The target is a HEPN domain-containing protein.

Target sequence: MREEILLYLDRAKKFRRNAEFNFRNNDYDLAMFHIEMAMQLLIKAKLLHLKGYFEKTYSLRKLLSELEDVEGVNDFMKKYRVVLRNLERAYITSRYYFEEFFEDEVEEAFKALSELEEILWRE

Starting minibinder sequence: MKWSKEEAEETIKEIISKYDGENPKTQQILQSALDLLDVYTGPDGYVSEDQAFFIFDYAKRYAGR

A model of the two together, with the target as the first chain:
Amino acid sequence: MREEILLYLDRAKKFRRNAEFNFRNNDYDLAMFHIEMAMQLLIKAKLLHLKGYFEKTYSLRKLLSELEDVEGVNDFMKKYRVVLRNLERAYITSRYYFEEFFEDEVEEAFKALSELEEILWRE
Amino acid sequence: MKWSKEEAEETIKEIISKYDGENPKTQQILQSALDLLDVYTGPDGYVSEDQAFFIFDYAKRYAGR
Repeated sequence: MREEILLYLDRAKKFRRNAEFNFRNNDYDLAMFHIEMAMQLLIKAKLLHLKGYFEKTYSLRKLLSELEDVEGVNDFMKKYRVVLRNLERAYITSRYYFEEFFEDEVEEAFKALSELEEILWRE
Repeated sequence: MKWSKEEAEETIKEIISKYDGENPKTQQILQSALDLLDVYTGPDGYVSEDQAFFIFDYAKRYAGR
């Protein structure tokens, strides 16, 4: 289990780097997609750490609701409600449409990713 | 039906090979698709057909951007 948790955290870092590349290249839809993947992995790693399992879903809000007892998670969900919806949209629509996102939306998503990492994985 | 990780990797690379290999955006999509495959591959070394096809469609959609 510890090895799997560390693997999930390492993969989240890879997707964050992918998102940073996308952002520098003005590919904001791909940036949002990769931020969603990074955030999803941070949450799943925490669920594995605390509960030993997670629901088989890609919904950030559904996964976070399983962590609502963790200090700061409920406030995070309220603060970033729109970001979370937009990230989930980016993940879902990546198969079917090119959805337009703006630079400031991606910037806010990076901020949310960093804040969530601190909330869940403070070192 | 399941796919081995190796079969899925070969398919991803074949999809990407149809595009300019020196284009850094194309190479980023290759790496991203391989990272996705890593996430979805189970401990037995297999990925579900649905997840493999998701990654293949992702590669096809974005490799030429």

All structures and binding outcomes here are computed predictions, not laboratory measurements.

The first candidate, S4K, shows improved predicted binding to the target. Binder position 4 lies in a loop, and neither serine nor lysine makes steady contact with the target there, so the contacts do not explain the gain. This candidate becomes the parent, the design on which further changes are made.

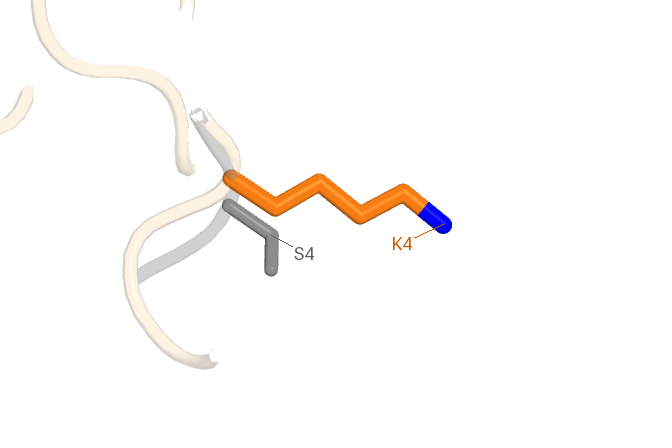
S4K, with no target residue near enough to draw; close-ups show old side chains in gray, new ones in orange and target residues in blue. In every panel, a dashed line is a polar contact in that particular model; the text counts only contacts that most of the models share.

If F54W+Y58W+R61Y is introduced into helix 3, binding is predicted to weaken greatly. In the parent, binder Phe54 and Tyr58 share the target's Phe33, while binder Arg61 hydrogen-bonds to the target backbone from Ser94 to Tyr97. The candidate has no reliable docked arrangement. Crowding by the tryptophans and loss of arginine's hydrogen bonds are both plausible causes. The parent stays.

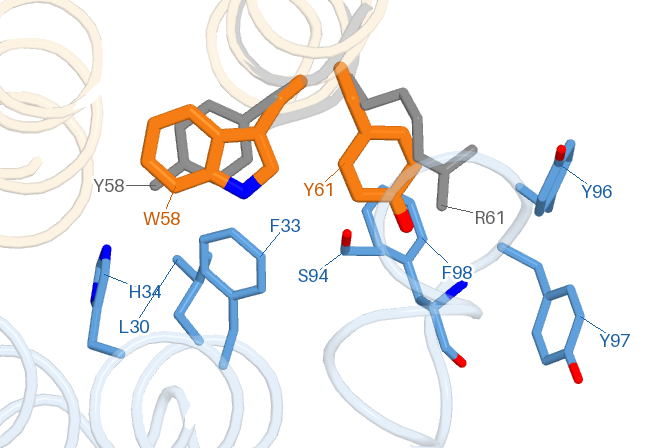
R61Y and Y58W laid onto the parent's pose, with target Leu30, Phe33, His34, Ser94 and Tyr96 to Phe98.

In predicted binding, the Y58F candidate is severely impaired. Binder Tyr58 rests against the target's Leu30 and Phe33 and hydrogen-bonds to its His34. Phenylalanine keeps the ring but lacks the hydroxyl, and the binder can no longer be placed with confidence. The hydrogen bond may matter in this particular parent, which is retained.

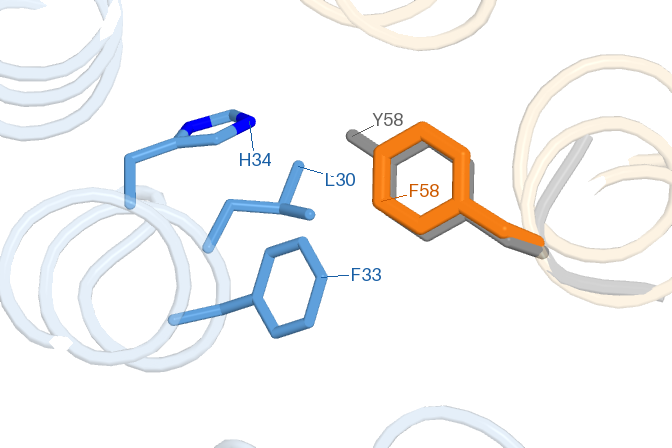
Y58F laid onto the parent's pose, with target Leu30, Phe33 and His34.

The computed outcome of D35F+Y62F+R65K for target engagement is a large loss. Binder Asp35, in helix 2, lies against target Phe15 and hydrogen-bonds to Asn18. Binder Tyr62 touches target Leu30 and Phe98, and the terminal Arg65 forms salt bridges with target Asp27 and Asp29. No dependable pose emerges. Each change removes or reshapes a polar group, but their effects cannot be separated, and none is kept.

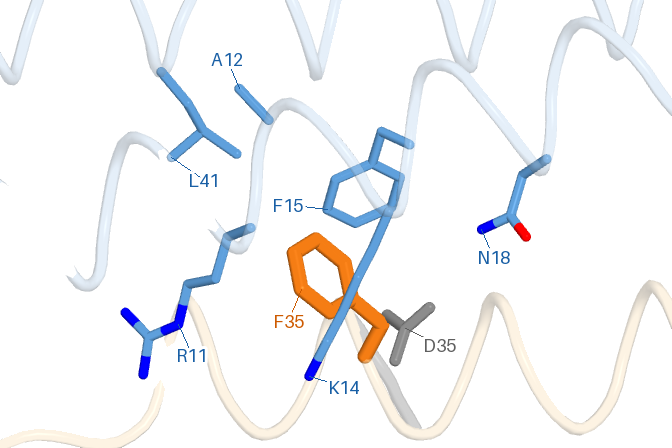
D35F laid onto the parent's pose, with target residues including Lys14, Phe15 and Asn18.

Compared with the parent, the binder carrying T11R+Q28N+Y58F shows a gain in predicted affinity. Binder position 11, in helix 1, has no steady target contact before or after. In helix 2, Asn28 is shorter than glutamine yet preserves the packing on target Phe21 and the hydrogen bond to Asn22. Binder Phe58 still meets target Leu30 and Phe33, without the bond to His34.

That bond is therefore dispensable here, although Y58F alone fares badly. One or both companions apparently compensate, in a way the contacts do not reveal. All three changes pass into the new parent.

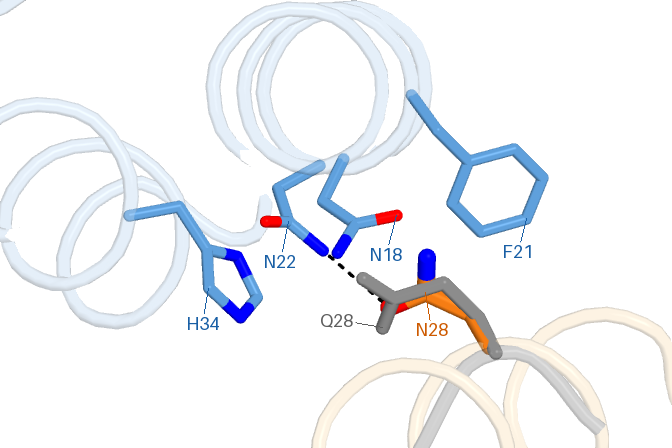
Q28N, with target Asn18, Phe21, Asn22 and His34.

Following Y19F+S48P+F53L, predicted binding is enhanced. Binder positions 19 and 48 are in loops without steady target contact, and Leu53 in helix 3 gives up the phenylalanine's glancing touch on target Arg95. Binder Arg61 even loses its hydrogen bonds to the backbone of target Tyr96 and Tyr97, and its packing on Tyr97. The interface thus offers no explanation, though proline might stiffen its loop. This candidate becomes the parent.

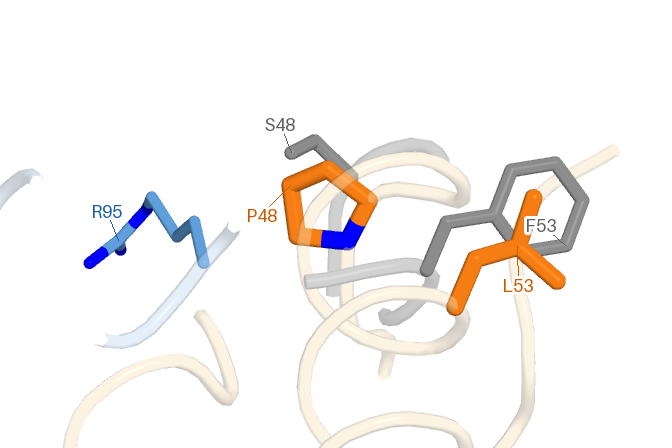
F53L and S48P, with target Arg95.

The F54H candidate shows reduced predicted binding. Binder Phe54 lies against the target's Phe33 and Arg95; histidine keeps Arg95 but exchanges Phe33 for Tyr91. New packing by binder Ile29, Ser32 and Val39 does not make up the difference. As the only change, histidine is accountable, and its smaller, more polar ring is probably a poorer partner for Phe33. Phe54 is retained.

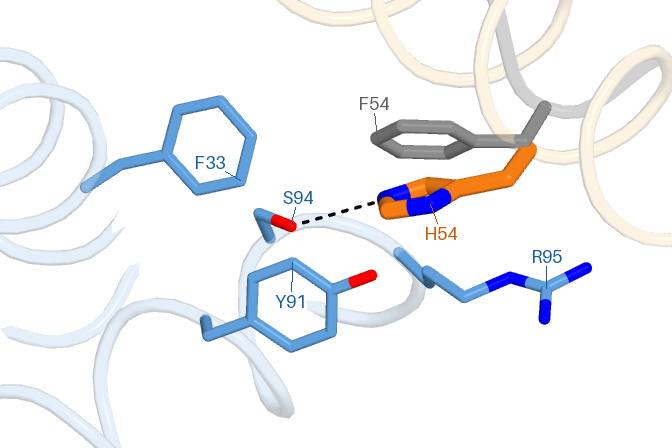
F54H, with target Phe33, Tyr91, Ser94 and Arg95.

With F54Y+D57Y+R61Y in helix 3, binding is expected to weaken sharply. Binder Tyr54 gains a hydrogen bond to target Ser94 but leaves Phe33. Position 57 merely shifts from grazing target Arg95 to grazing Ser94. Binder Tyr61 lacks arginine's bond to the Ser94 backbone and only brushes target Phe98, which binder Tyr62 also releases. The added rings seem to loosen this helix's fit, and the parent stands.

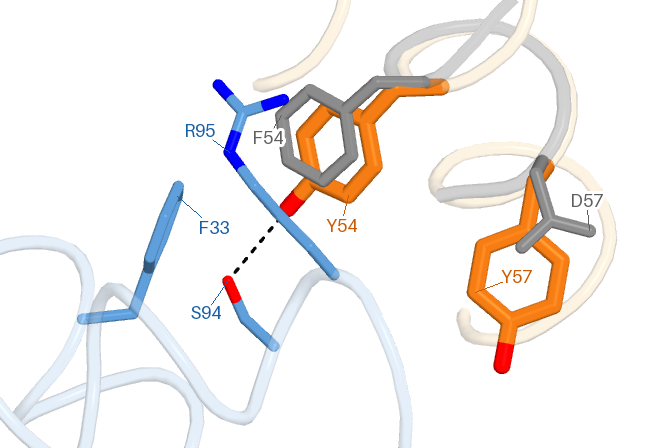
F54Y and D57Y, with target Phe33, Ser94 and Arg95.

As modelled, binding by S32D+L36M+F54K is heavily impaired. Binder Asp32 keeps serine's hydrogen bond to target His34 and adds one to Asn18. Binder Lys54 forms a salt bridge with target Glu36 and trades Arg95 for Tyr91. However, Met36 holds only Phe33 and Met37 of the target patch that leucine covers, losing Phe15.

The binder shifts, gaining a salt bridge from its Asp35 to target Lys14 while the start of helix 2 leaves target Phe21 and Asn25. The new polar bonds apparently cannot repay the lost fit, and the changes are dropped.

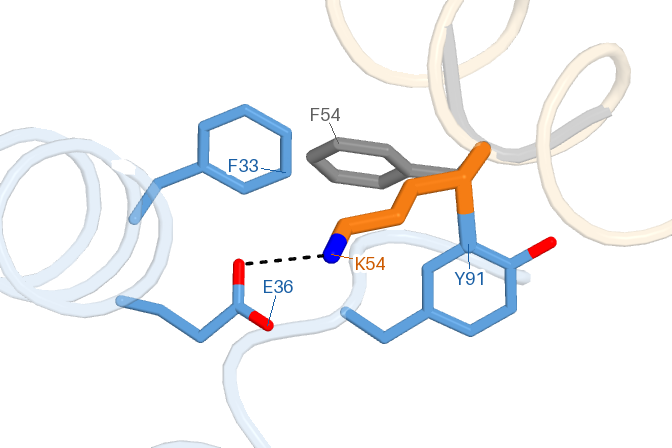
F54K, with the parent laid onto the new pose, beside target Phe33, Glu36 and Tyr91.

For N28S+L36G+D57T, the predicted result is a large loss of engagement. Binder Asp57 has little target contact to lose, but serine shortens the reach of position 28 toward target Phe21 and Asn22. Glycine removes the Leu36 side chain from the target's hydrophobic patch and also tends to destabilize helices. No trustworthy pose remains to test these explanations, and the parent is kept.

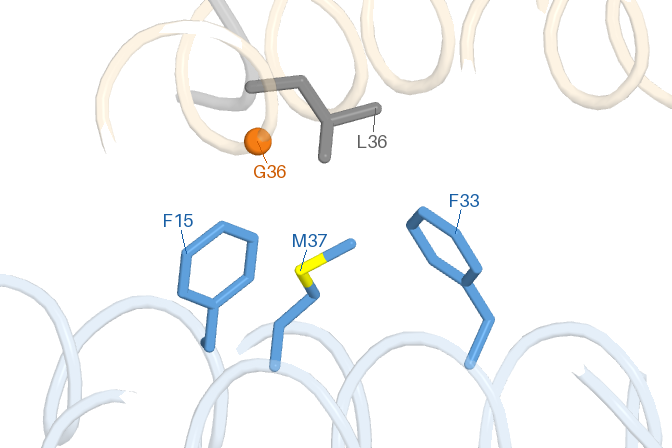
L36G, with target Phe15, Phe33 and Met37.

Relative to the parent, F54Y+Y62W+R65Y shows a steep loss of predicted affinity. Binder Tyr54 keeps target Phe33 and Arg95 this time and bonds to Ser94. Binder Trp62 retains target Leu30 and Phe98, adds Asp29, and bonds to the Ser94 backbone, while binder Arg61 loses its own bond there. Tyr65 hydrogen-bonds to target Asp27 but cannot replace arginine's salt bridges. The lost charge pairing may outweigh the extra contacts. None of these changes is adopted.

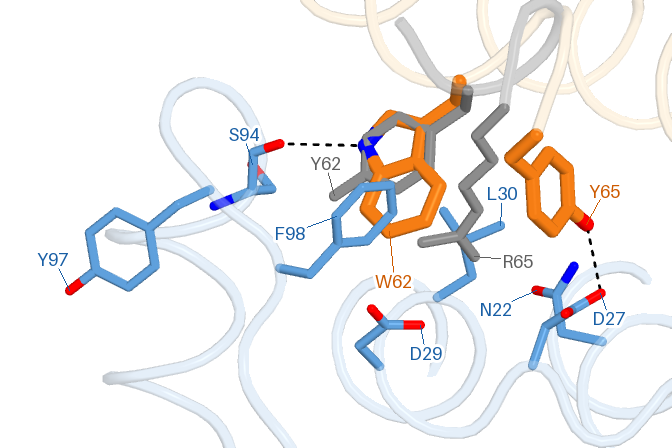
Y62W and R65Y, with target residues including Asp27, Asp29, Leu30, Ser94 and Phe98.

Following K25M+R61K+R65D, computed binding is greatly reduced. Binder Lys25 in helix 2 and Arg65 both pair with target Asp27, and Arg65 also with Asp29. Met25 merely packs on target Asp27 and Leu30, while Asp65 keeps only Phe98 and brings negative charge toward an acidic patch. Binder Lys61 bonds to more of the target backbone than arginine does, but binder Asp35 loses target Lys14 and Asn18. The missing salt bridges are a likely cause, and the parent remains.

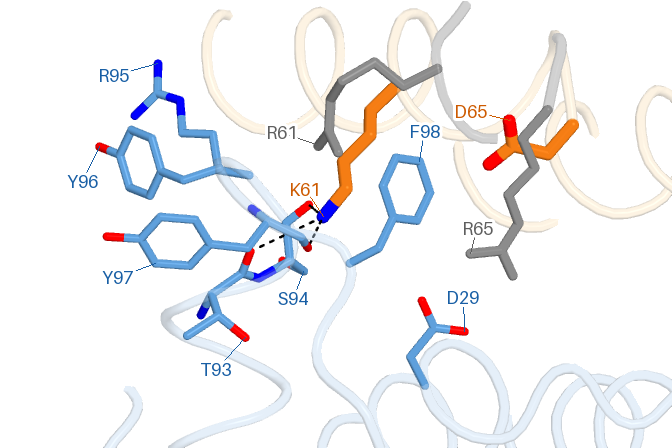
R61K and R65D, with target Asp29 and Thr93 to Phe98.

The N28D+I29V+L36Y candidate shows much weaker predicted binding. Binder Ile29 only grazes target Leu30, so valine removes little direct contact. Asp28 puts a charge where a neutral amide meets target Phe21 and Asn22, and Tyr36 puts a large ring in leucine's place. Either could disturb helix 2, but the candidate has no credible pose to inspect and is set aside.

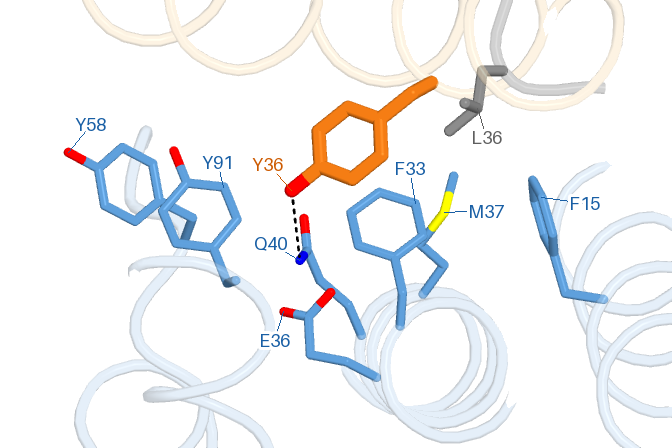
L36Y, with target residues including Phe15, Phe33, Met37 and Tyr91.

If N28L+L36K+R65Y is introduced, binding is predicted to fall steeply. Binder Leu28 cannot hydrogen-bond to target Asn22, Lys36 brings charge to the target's nonpolar patch, and Tyr65 cannot form salt bridges with the target's aspartates. The binder's placement becomes uncertain, so these mismatches are inferred from the parent, which stays.

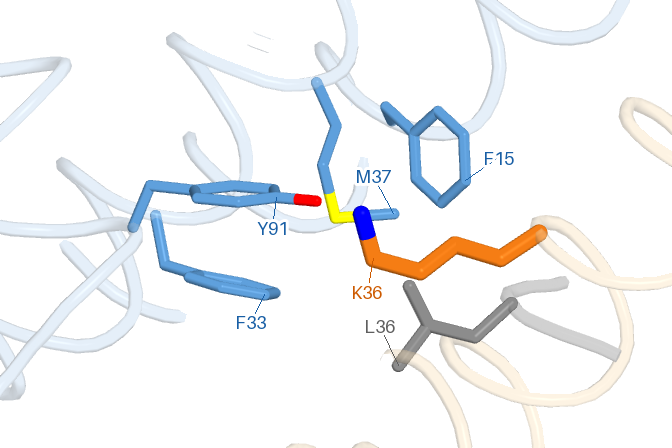
L36K, with target Phe15, Phe33, Met37 and Tyr91.

In predicted binding, P24I+F58Q+R61N is strongly impaired. Ile24 in helix 2 touches target Phe21 just as proline does. Binder Gln58 keeps target Phe33 but loses Leu30, and the short Asn61 keeps Phe98 but loses the bond to the Ser94 backbone. The contacts suggest that the cost lies in helix 3, without singling out either change. The parent is unchanged.

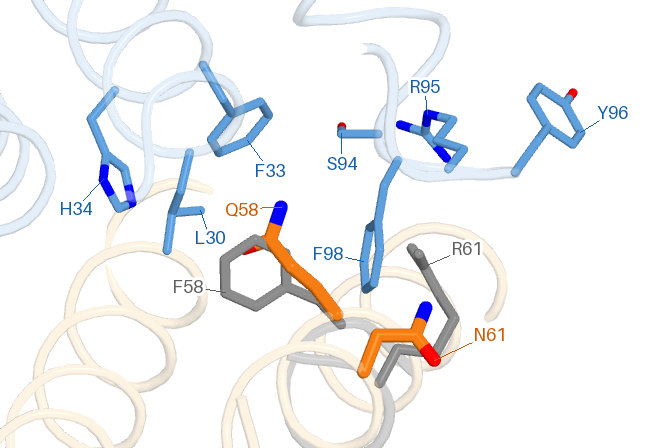
R61N and F58Q, with target residues including Leu30, Phe33, Ser94 and Phe98.

The modelled outcome of I29W+Q31M+L36F in helix 2 is a large loss of engagement. Binder Trp29 packs more fully on target Leu30 than isoleucine does, while Met31 gives up glutamine's faint contact with target Asn18. Binder Phe36 keeps target Phe33 and Met37 but loses Phe15. Although binder Val39 and Arg61 gain contacts, Phe54 leaves target Phe33 and Phe58 leaves Leu30. The larger side chains may be displacing helix 3, and they are not kept.

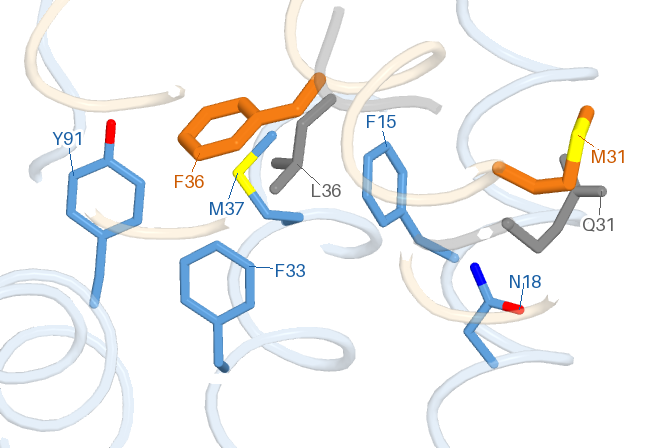
L36F and Q31M, with target Phe15, Asn18, Phe33, Met37 and Tyr91.

The best design overall carries S4K+T11R+Y19F+Q28N+S48P+F53L+Y58F. Its predicted binding is far better than that of the starting design, and its interface is modelled with confidence.

Final sequence: MKWKKEEAEERIKEIISKFDGENPKTQNILQSALDLLDVYTGPDGYVPEDQALFIFDFAKRYAGR

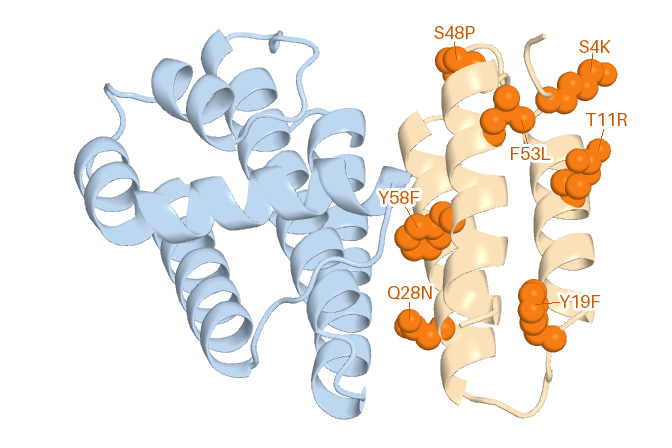
The final complex, with the target in pale blue, the binder in pale orange and side chains that differ from the start as orange spheres.

For this target, the predictions favor a closely fitted hydrophobic center on binder helices 2 and 3. Leu36 spans target Phe15, Phe33 and Met37, with Val39 also on Phe15. Phe54 meets target Phe33 and Arg95, Phe58 covers Leu30 and Phe33, and Tyr62 joins Leu30 to Phe98. Position 58 takes phenylalanine or tyrosine, depending on the rest of the sequence.

Around this center, they favor polar groups with the right reach. A neutral amide at binder position 28 meets target Phe21 and Asn22, while binder Ser32, Asp35 and Tyr40 hydrogen-bond to target His34, Asn18 and Tyr91, respectively. The long Arg61 reaches the target's Ser94 backbone, and the positive Lys25 and Arg65 face the target's acidic patch at Asp27 and Asp29.

The predictions disfavor bulkier, smaller or charged side chains in the center, and the removal of positive charge opposite those aspartates. Most of this evidence comes from combined changes, so it is less certain for any single position. Extra contacts alone do not ensure better predicted binding, and the gains here come with the main contacts largely preserved and with changes away from the interface.